# Designing a minibinder against response regulator VraR

The target is the response regulator protein VraR from Comamonadaceae.

Target sequence: MQAVQTSSCPPLFTHQNDAPPSLSHSMWPGHMVGQREQPVRVFLVDDDSHIRRVIAQDLMGDSRTLLVGHACSLREARKSIQQHDFDVLMIDLNLGDGEGLDLLELVQGTHPHVQSIIVSVTERDEKVFQAFEKGAVGYLLKNSWFGDYAQAVLQVANGGASITPSLAKKILSLVSRSQTYVVPASSLTKEEKLSEREIEILKLIACGYSSPEISTHLKISTLTVSTHVKNMYRKLQAKTRAHAVKAASLRGLI

Starting binder sequence: MTKKEFLKTFDELYKKYKNPKKRKWIKDSQDQFLSLFELFGGDELPEEYKKNFEEFLKEIEKS

The two are predicted to dock like this:
């Protein structure tokens, strides 16, 4: 296990003044989650005040995201999450008064539509696996994540995953050692199964492809991609891209 | 802008706007700025975030 750097060591973690200009690059289609008037609401739990400030700065730099609450401990978080509506939870696994995985589990039960991102220094295989088993859709390592936290939030809210690249191989390895998730196709809604085209698009969405990238990859129009996405959301009974990917993953479709 | 002035401004916004979608946006924005007061410690909003607050006020008027 690699030793974790303190928050005061990484050069850009404390002085992220040159974050990408997210508003001026908004080719953000109207059907995507995260609009100026209805941004993705984030609740943040981390006992490190410096990390909370860094994340808050990234979220403030993007009008598609809002930090609607924060907590510095498991005890404070348990009280505070009941008082907020939010779309994304960002959790440190190691809180001074307990395990962030306990909060993840609680939120899955009390806020079933919330998507959770782990933001932690811990790389232990067991903890990484437990986080995804409990429903996390992102895992960012504080000491090696150099991306924009707002972009990570937007990807997760829109059905993607946000994972520090150094963990990708570990996750693939953990999946290959786990029991195969097997869900019969008949467990979908009784109205319709997903078409073969819808499954292809769903897999690309889960891999983080944008609609233009899917259009190029499959050699179909972006309008056709949007139609398939709409039908797929309906069939999965999903309100957001993140819900659709999670529902399909749990059913073994991807 | 002091926290007291900030809260007064949000009280006025809640009195002015009755549309549920706008009221939700106002509440979520208030929660964010309250979080900033807590995180950056003090009775005044840091200068770099005053611009964000002013932009919010302009945008709520347009919509």
């Amino acid at each position: 296990m690699q030793a974790v750097q303190t928050s005061s060591c990484p050069p850009l973690f404390t002085h992220q003044n040159d974050a990408p200009p997210s508003l001026s690059h908004s080719m953000w289609p109207g059907h995507m989650v995260g609009q100026r008037e209805q941004p993705v609401r984030v609740f943040l739990v981390d006992d490190d005040s410096h990390i909370r400030r860094v994340i808050a700065q990234d979220l403030m730099g993007d009008s598609r995201t809002l930090l609607v609450g924060h907590a510095c401990s498991l005890r404070e978080a348990r009280k505070s999450i009941q008082q907020h509506d939010f779309d994304v939870l960002m959790i440190d696994l190691n809180l001074g008064d307990g395990e962030g995985l306990d909060l993840l589990e609680l939120v899955q039960g009390t806020h079933p539509h919330v998507q959770s991102i782990i933001v932690s220094v811990t790389e232990r295989d067991e903890k990484v696996f437990q986080a995804f088993e409990k429903g996390a859709v992102g895992y960012l390592l504080k000491n090696s994540w150099f991306g924009d936290y707002a972009q990570a939030v937007l990807q997760v809210a829109n059905g993607g995953a946000s994972i520090t690249p150094s963990l990708a191989k570990k996750i693939l390895s953990l999946v290959s050692r786990s029991q195969t998730y097997v869900v019969p196709a008949s467990s979908l809604t009784k109205e319709e199964k997903l078409s073969e085209r819808e499954i292809e698009i769903l897999k690309l969405i889960a891999c983080g492809y944008s609609s233009p990238e899917i259009s190029t990859h499959l050699k179909i129009s972006t309008l056709t991609v949007s139609t398939h996405v709409k039908n797929m959301y309906r069939k999965l009974q999903a309100k957001t891209r993140a819900h659709a990917v999670k529902a399909a993953s749990l059913r073994g479709l991807i | 802008m002091t926290k007291k002035e900030f809260l007064k401004t949000f009280d006025e916004l809640y009195k002015k706007y009755k549309n549920p979608k706008k009221r939700k946006w106002i509440k979520d924005s208030q929660d964010q700025f309250l979080s900033l007061f807590e995180l950056f410690g003090g009775d005044e909003l840091p200068e770099e975030y005053k611009k964000n607050f002013e932009e919010f006020l302009k945008e709520i008027e347009k919509s």

Every structure and outcome here is a computational prediction, and none has been tested in the laboratory.

## Contacts with target Met60, Leu67 and His70

Step 1 introduces Glu38Pro/Asn52Ser into the binder and is predicted to be severely damaging. In the starting design, binder Glu38 hydrogen-bonds to target His70, while binder Asn52 rests against target Met60 and hydrogen-bonds to its backbone. The variant cannot be placed reliably on the target. Proline may distort the binder's second helix, and serine may be too short to reach, but their effects cannot be separated. The starting design remains the template, the best design so far, on which the next step builds.

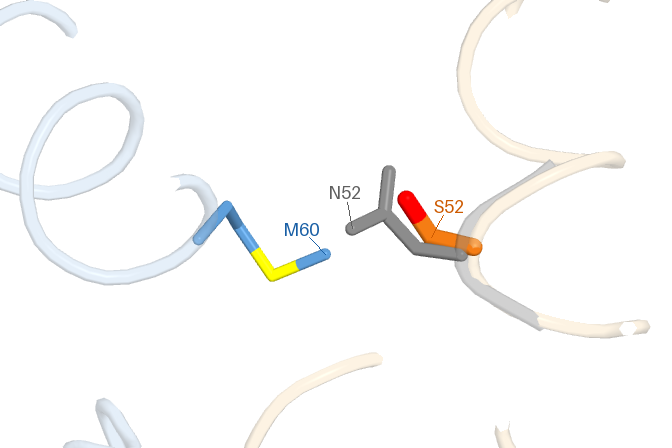
Asn52Ser beside target Met60, overlaid on the earlier pose, with the old side chain gray, the new one orange and the target blue. Throughout, dashed lines are the polar contacts of just the one model drawn; the text follows the consensus of the predictions, so the two can differ.

Step 2, Phe33Met/Glu38Met, is also predicted to be severely damaging. Binder Phe33 normally lies against target Met60, and the variant has no dependable pose. Methionine trades a rigid ring for a flexible chain at position 33 and is a poor hydrogen-bond partner at position 38. Either change could be responsible, and neither is kept.

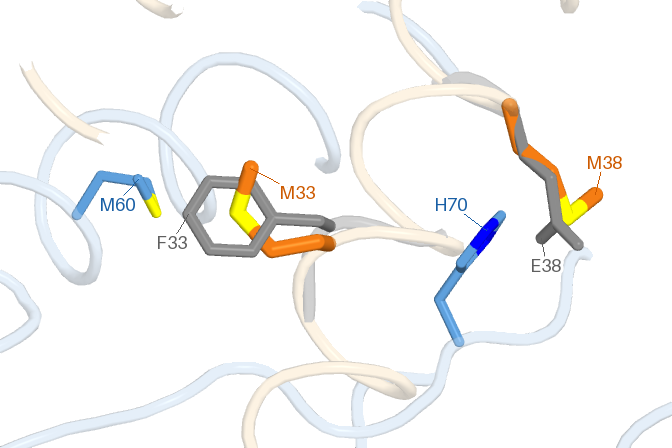
Phe33Met/Glu38Met, overlaid on the earlier pose, with target Met60 and His70.

In step 3, Gln32Val/Leu36Met is predicted to be highly damaging. The template's Gln32 touches target Met60, Leu66 and Leu67 and hydrogen-bonds to the Leu67 backbone, while its Leu36 also meets Met60. The new placement is too uncertain to interpret. Valine has no polar side-chain group and is less favorable in helices, which may contribute. The template stands.

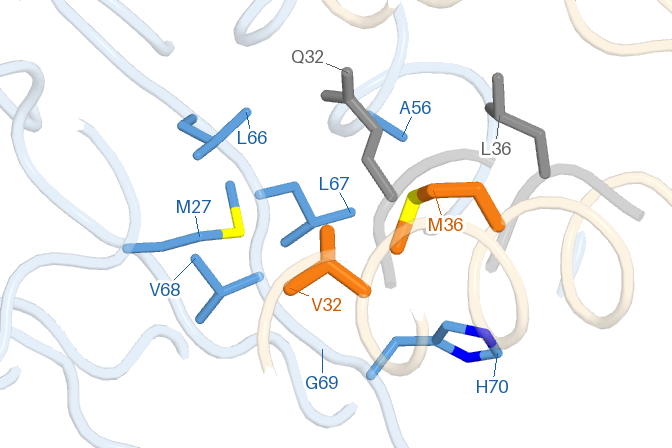
Gln32Val/Leu36Met with target residues including Ala56, Leu66, Leu67 and His70.

Step 4 tries Gln32Leu/Phe40Tyr, which is predicted to be severely damaging and is discarded. Again no trustworthy pose emerges. Tyrosine adds a hydroxyl to a ring that sat against target Arg53 and Gln57. Leucine suits helices but, like valine, cannot replace glutamine's hydrogen bond. That shared loss suggests binder position 32 needs a polar group, although both variants carry a second substitution.

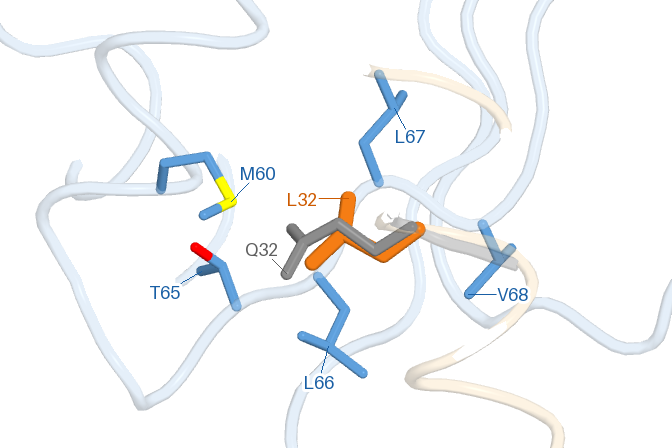
Gln32Leu, overlaid on the earlier pose, with target Met60 and Thr65 through Val68.

## Along target residues 66 to 70

Step 5, Trp25Arg/Ser35Thr, is predicted to be advantageous. Binder Ser35 touched only target Leu67. Threonine keeps that contact, reaches target Gly69 and His70, and hydrogen-bonds to the Gly69 backbone, while binder Glu38 now also leans on His70. At binder position 25, tryptophan covered target Arg36 and Glu37, whereas arginine retains only Glu37, whose charge it complements. Threonine's extra methyl group plausibly improves the fit, but either substitution could supply the gain. Both enter the template.

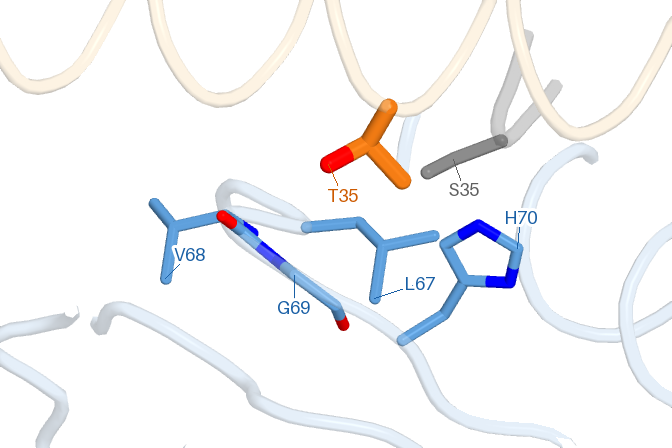
Ser35Thr with target Leu67, Val68, Gly69 and His70.

In step 6, Gln32His/Asn52Lys is predicted to be advantageous, and the pair is carried forward. Binder His32 packs less against target Leu67 but preserves the hydrogen bond to its backbone, along with contacts to target Met60 and Leu66. This fits the proposed need for a polar group. Binder Asn52, which in this template only touches Met60, gives way to a lysine that also hydrogen-bonds to that residue's backbone. Elsewhere, binder Glu55 gains a salt bridge to target Arg36. The benefit cannot be assigned to either substitution alone.

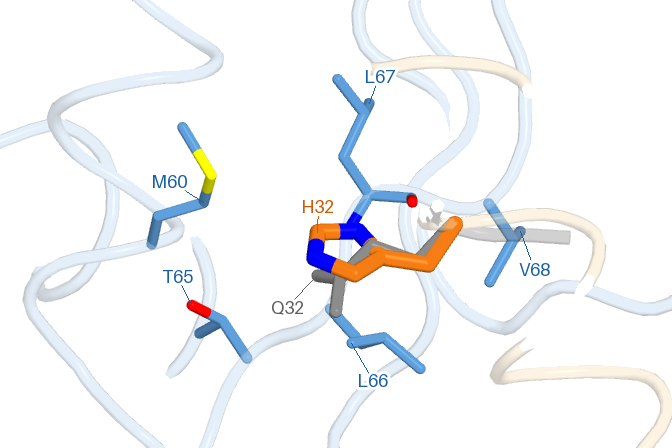
Gln32His with target Met60 and Thr65 through Val68.

## Around target Arg36, Arg41 and Arg53

Step 7 makes Asp28Glu/Glu59Gln, a pair predicted to be severely damaging. Binder Glu28 keeps the packing and salt bridge that aspartate made with target Arg41. Neutral Gln59, however, loses the binder's salt bridge from that position to target Arg36 and scarcely reaches it. Binder Glu55 loses its bridge too, and binder Arg25 leaves target Glu37. A weakened hold on this target loop is a likely cause, though the longer side chain at position 28 may contribute. The template is unchanged.

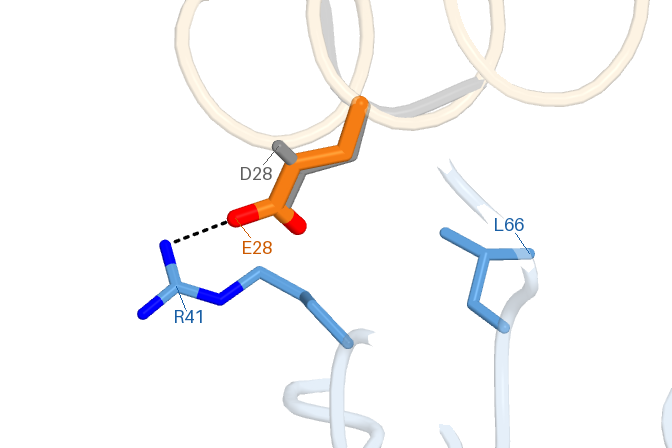
Asp28Glu with target Arg41 and Leu66, the old binder overlaid on the new pose.

Arg25His/Glu38Ala, in step 8, is predicted to be highly damaging and is dropped. Binder Arg25 lay against target Glu37 and hydrogen-bonded to its backbone, whereas histidine only grazes that loop. Binder Ala38 hardly reaches target His70, giving up glutamate's packing and hydrogen bond. Binder His32 also loses target Met60, and binder Glu55 and Glu59 lose contacts with target Arg36. Shortening side chains at widely separated points on the helix may loosen the whole interface.

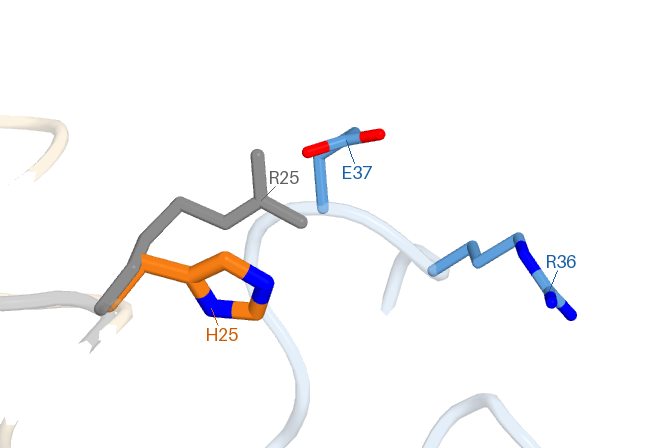
Arg25His with target Arg36 and Glu37.

Step 9, Lys24His/Phe40Leu, is predicted to be damaging. Binder Lys24 sat near the like charge of target Arg41, and histidine makes no lasting contact. Binder Phe40 spanned Arg53, Ala56 and Gln57 on the target helix, but leucine holds none of them, and binder Lys52 stops packing against target Met60. Losing the broad ring probably outweighs any relief from charge repulsion. Neither substitution is retained.

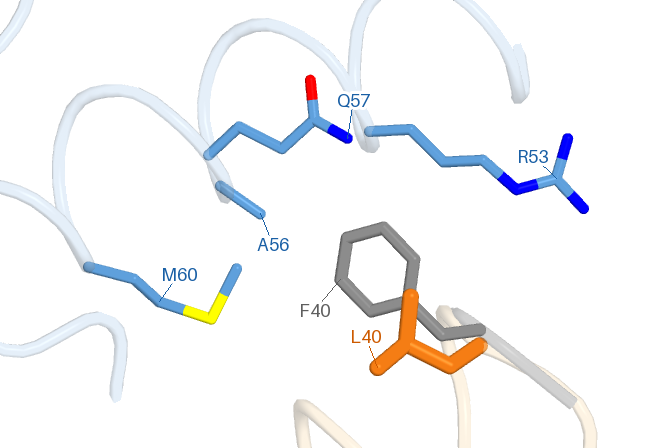
Phe40Leu with target Arg53, Ala56, Gln57 and Met60.

## Near target Leu66, Val68 and Gln57

In step 10, the single substitution Ser29His is predicted to be advantageous. Binder Ser29 only brushed target Leu66, while the larger histidine ring settles against it. Covering this hydrophobic side chain is the likely benefit, and it comes despite loss of the salt bridge between binder Glu55 and target Arg36. His29 joins the template.

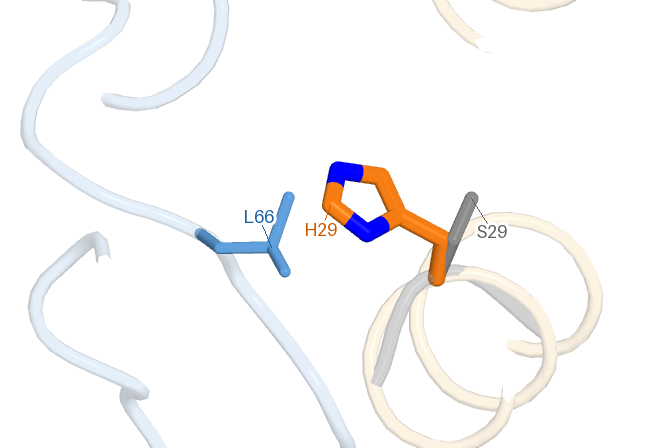
Ser29His with target Leu66, the old binder overlaid on the new pose.

Step 11 introduces Asp31Glu/Lys58Glu, which is predicted to be damaging. Binder residue 31 touches target Val68 and His84 in both forms, and residue 58 has no stable target contact in either. Farther away, binder Leu39 stops packing against target Arg53, and binder Tyr49 loses its hydrogen bond to target Gln57. Contacts at the substituted positions do not explain the result. The template stays.

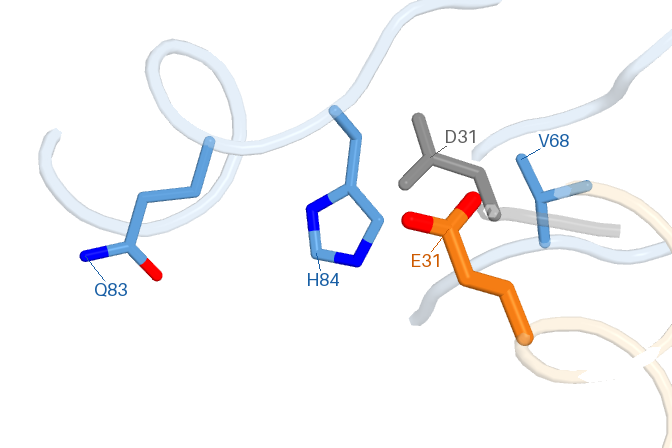
Asp31Glu with target Val68, Gln83 and His84.

Tyr49Phe, step 12, is predicted to be tolerated, with essentially no change. Removing the hydroxyl removes the hydrogen bond to target Gln57, but the ring still meets target Met60. That bond therefore seems to add little. With no gain, the template keeps tyrosine.

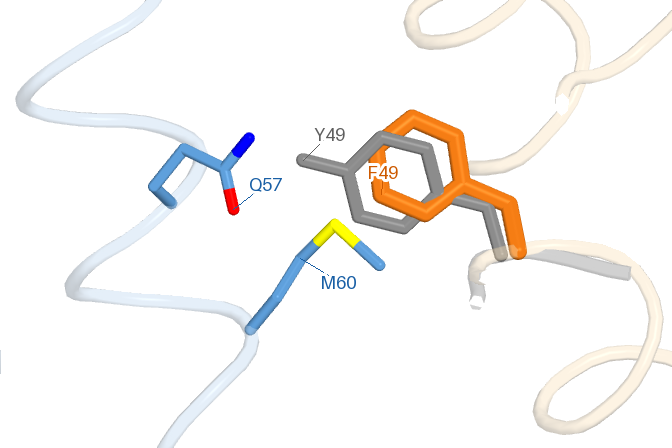
Tyr49Phe with target Gln57 and Met60.

## Along the binder's second helix

Step 13, Ile26Leu, is predicted to be tolerated, leaving the design about level with the template. Neither side chain makes a persistent target contact, so a neutral result for such similar residues is unsurprising. Ile26 is retained.

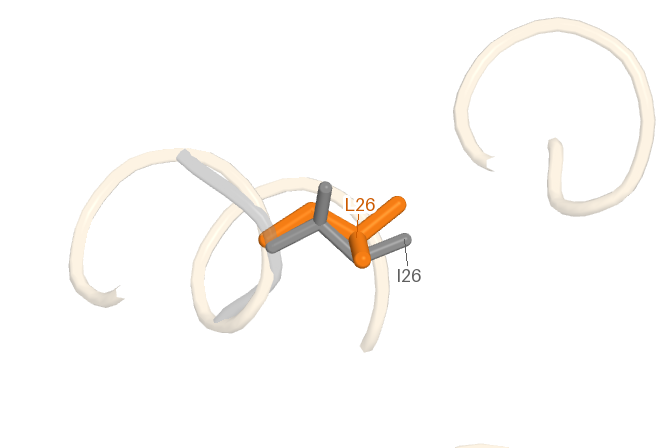
Ile26Leu, the old binder overlaid on the new pose, with no target residue close enough to draw.

In step 14, Thr35Asn is predicted to be damaging. Asparagine still touches target Leu67 and His70, but abandons Gly69 and hydrogen-bonds to the Leu67 and Val68 backbones instead. Binder Arg25 gains a hydrogen bond to the backbone of target Arg36. Meanwhile, binder Asp28 loses its salt bridge to target Arg41, and binder Asp31 and Leu39 lose packing against target His84 and Arg53, respectively. The new hydrogen bonds apparently come at the expense of fit elsewhere, and threonine stays.

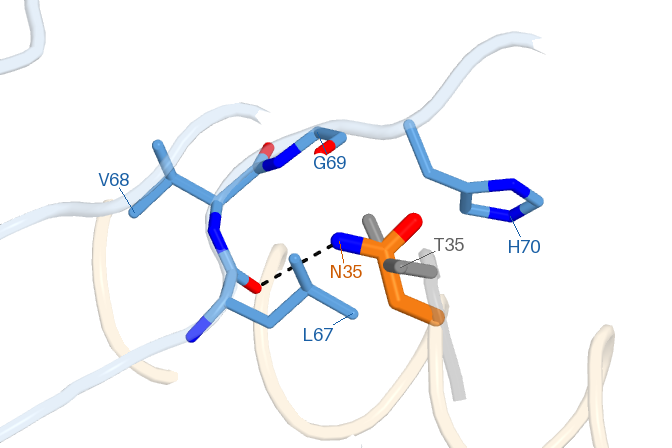
Thr35Asn with target Leu67, Val68, Gly69 and His70.

Step 15 makes Leu39Phe, which is predicted to be severely damaging. Binder Leu39 sits against target Arg53 and His70, with its backbone hydrogen-bonded to Arg53. Phenylalanine instead touches target Arg52, Ala56, Leu67 and His70, and the binder moves. Binder Phe40 loses target Ala56 and Gln57, and binder Tyr49 loses its bond to Gln57. The ring seems too bulky to fit without displacing its neighbors, and it is not adopted.

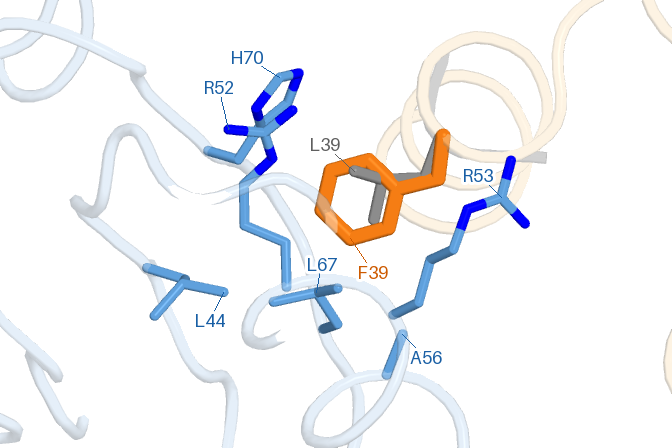
Leu39Phe with target residues including Arg52, Arg53, Ala56, Leu67 and His70.

## The interface as a whole

The best design is the template from step 10. It carries Trp25Arg/Ser29His/Gln32His/Ser35Thr/Asn52Lys and is predicted to be far better than the start, with a confidently modelled interface.

Final binder sequence: MTKKEFLKTFDELYKKYKNPKKRKRIKDHQDHFLTLFELFGGDELPEEYKKKFEEFLKEIEKS

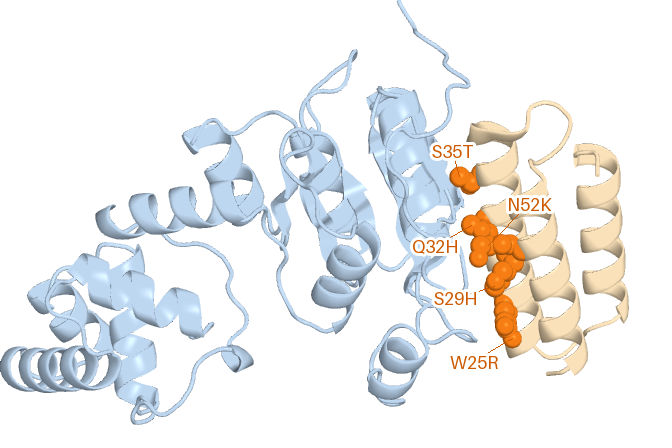
The final complex, with the target pale blue, the binder pale orange and side chains that differ from the start as orange spheres.

The predictions favor a binder helix laid along target residues 66 to 70. On the binder, that means a side chain at 29 large enough to reach target Leu66, a hydrogen-bonding residue such as histidine at 32, and a compact threonine at 35. Against the target helix, they favor leucine at binder position 39 and probably phenylalanine at 40. Binder Leu36, Lys52 and either tyrosine or phenylalanine at 49 surround target Met60.

Paired substitutions give less certain support to the binder's charged residues: Arg25 facing target Glu37, Asp28 facing Arg41, Glu38 facing His70, and Glu59 facing Arg36.

The predictions most directly disfavor a bulky ring at binder position 39 and asparagine at 35. They also suggest avoiding nonpolar residues at 32 or 38, loss of the ring at 40, and loss of the negative charge at 59.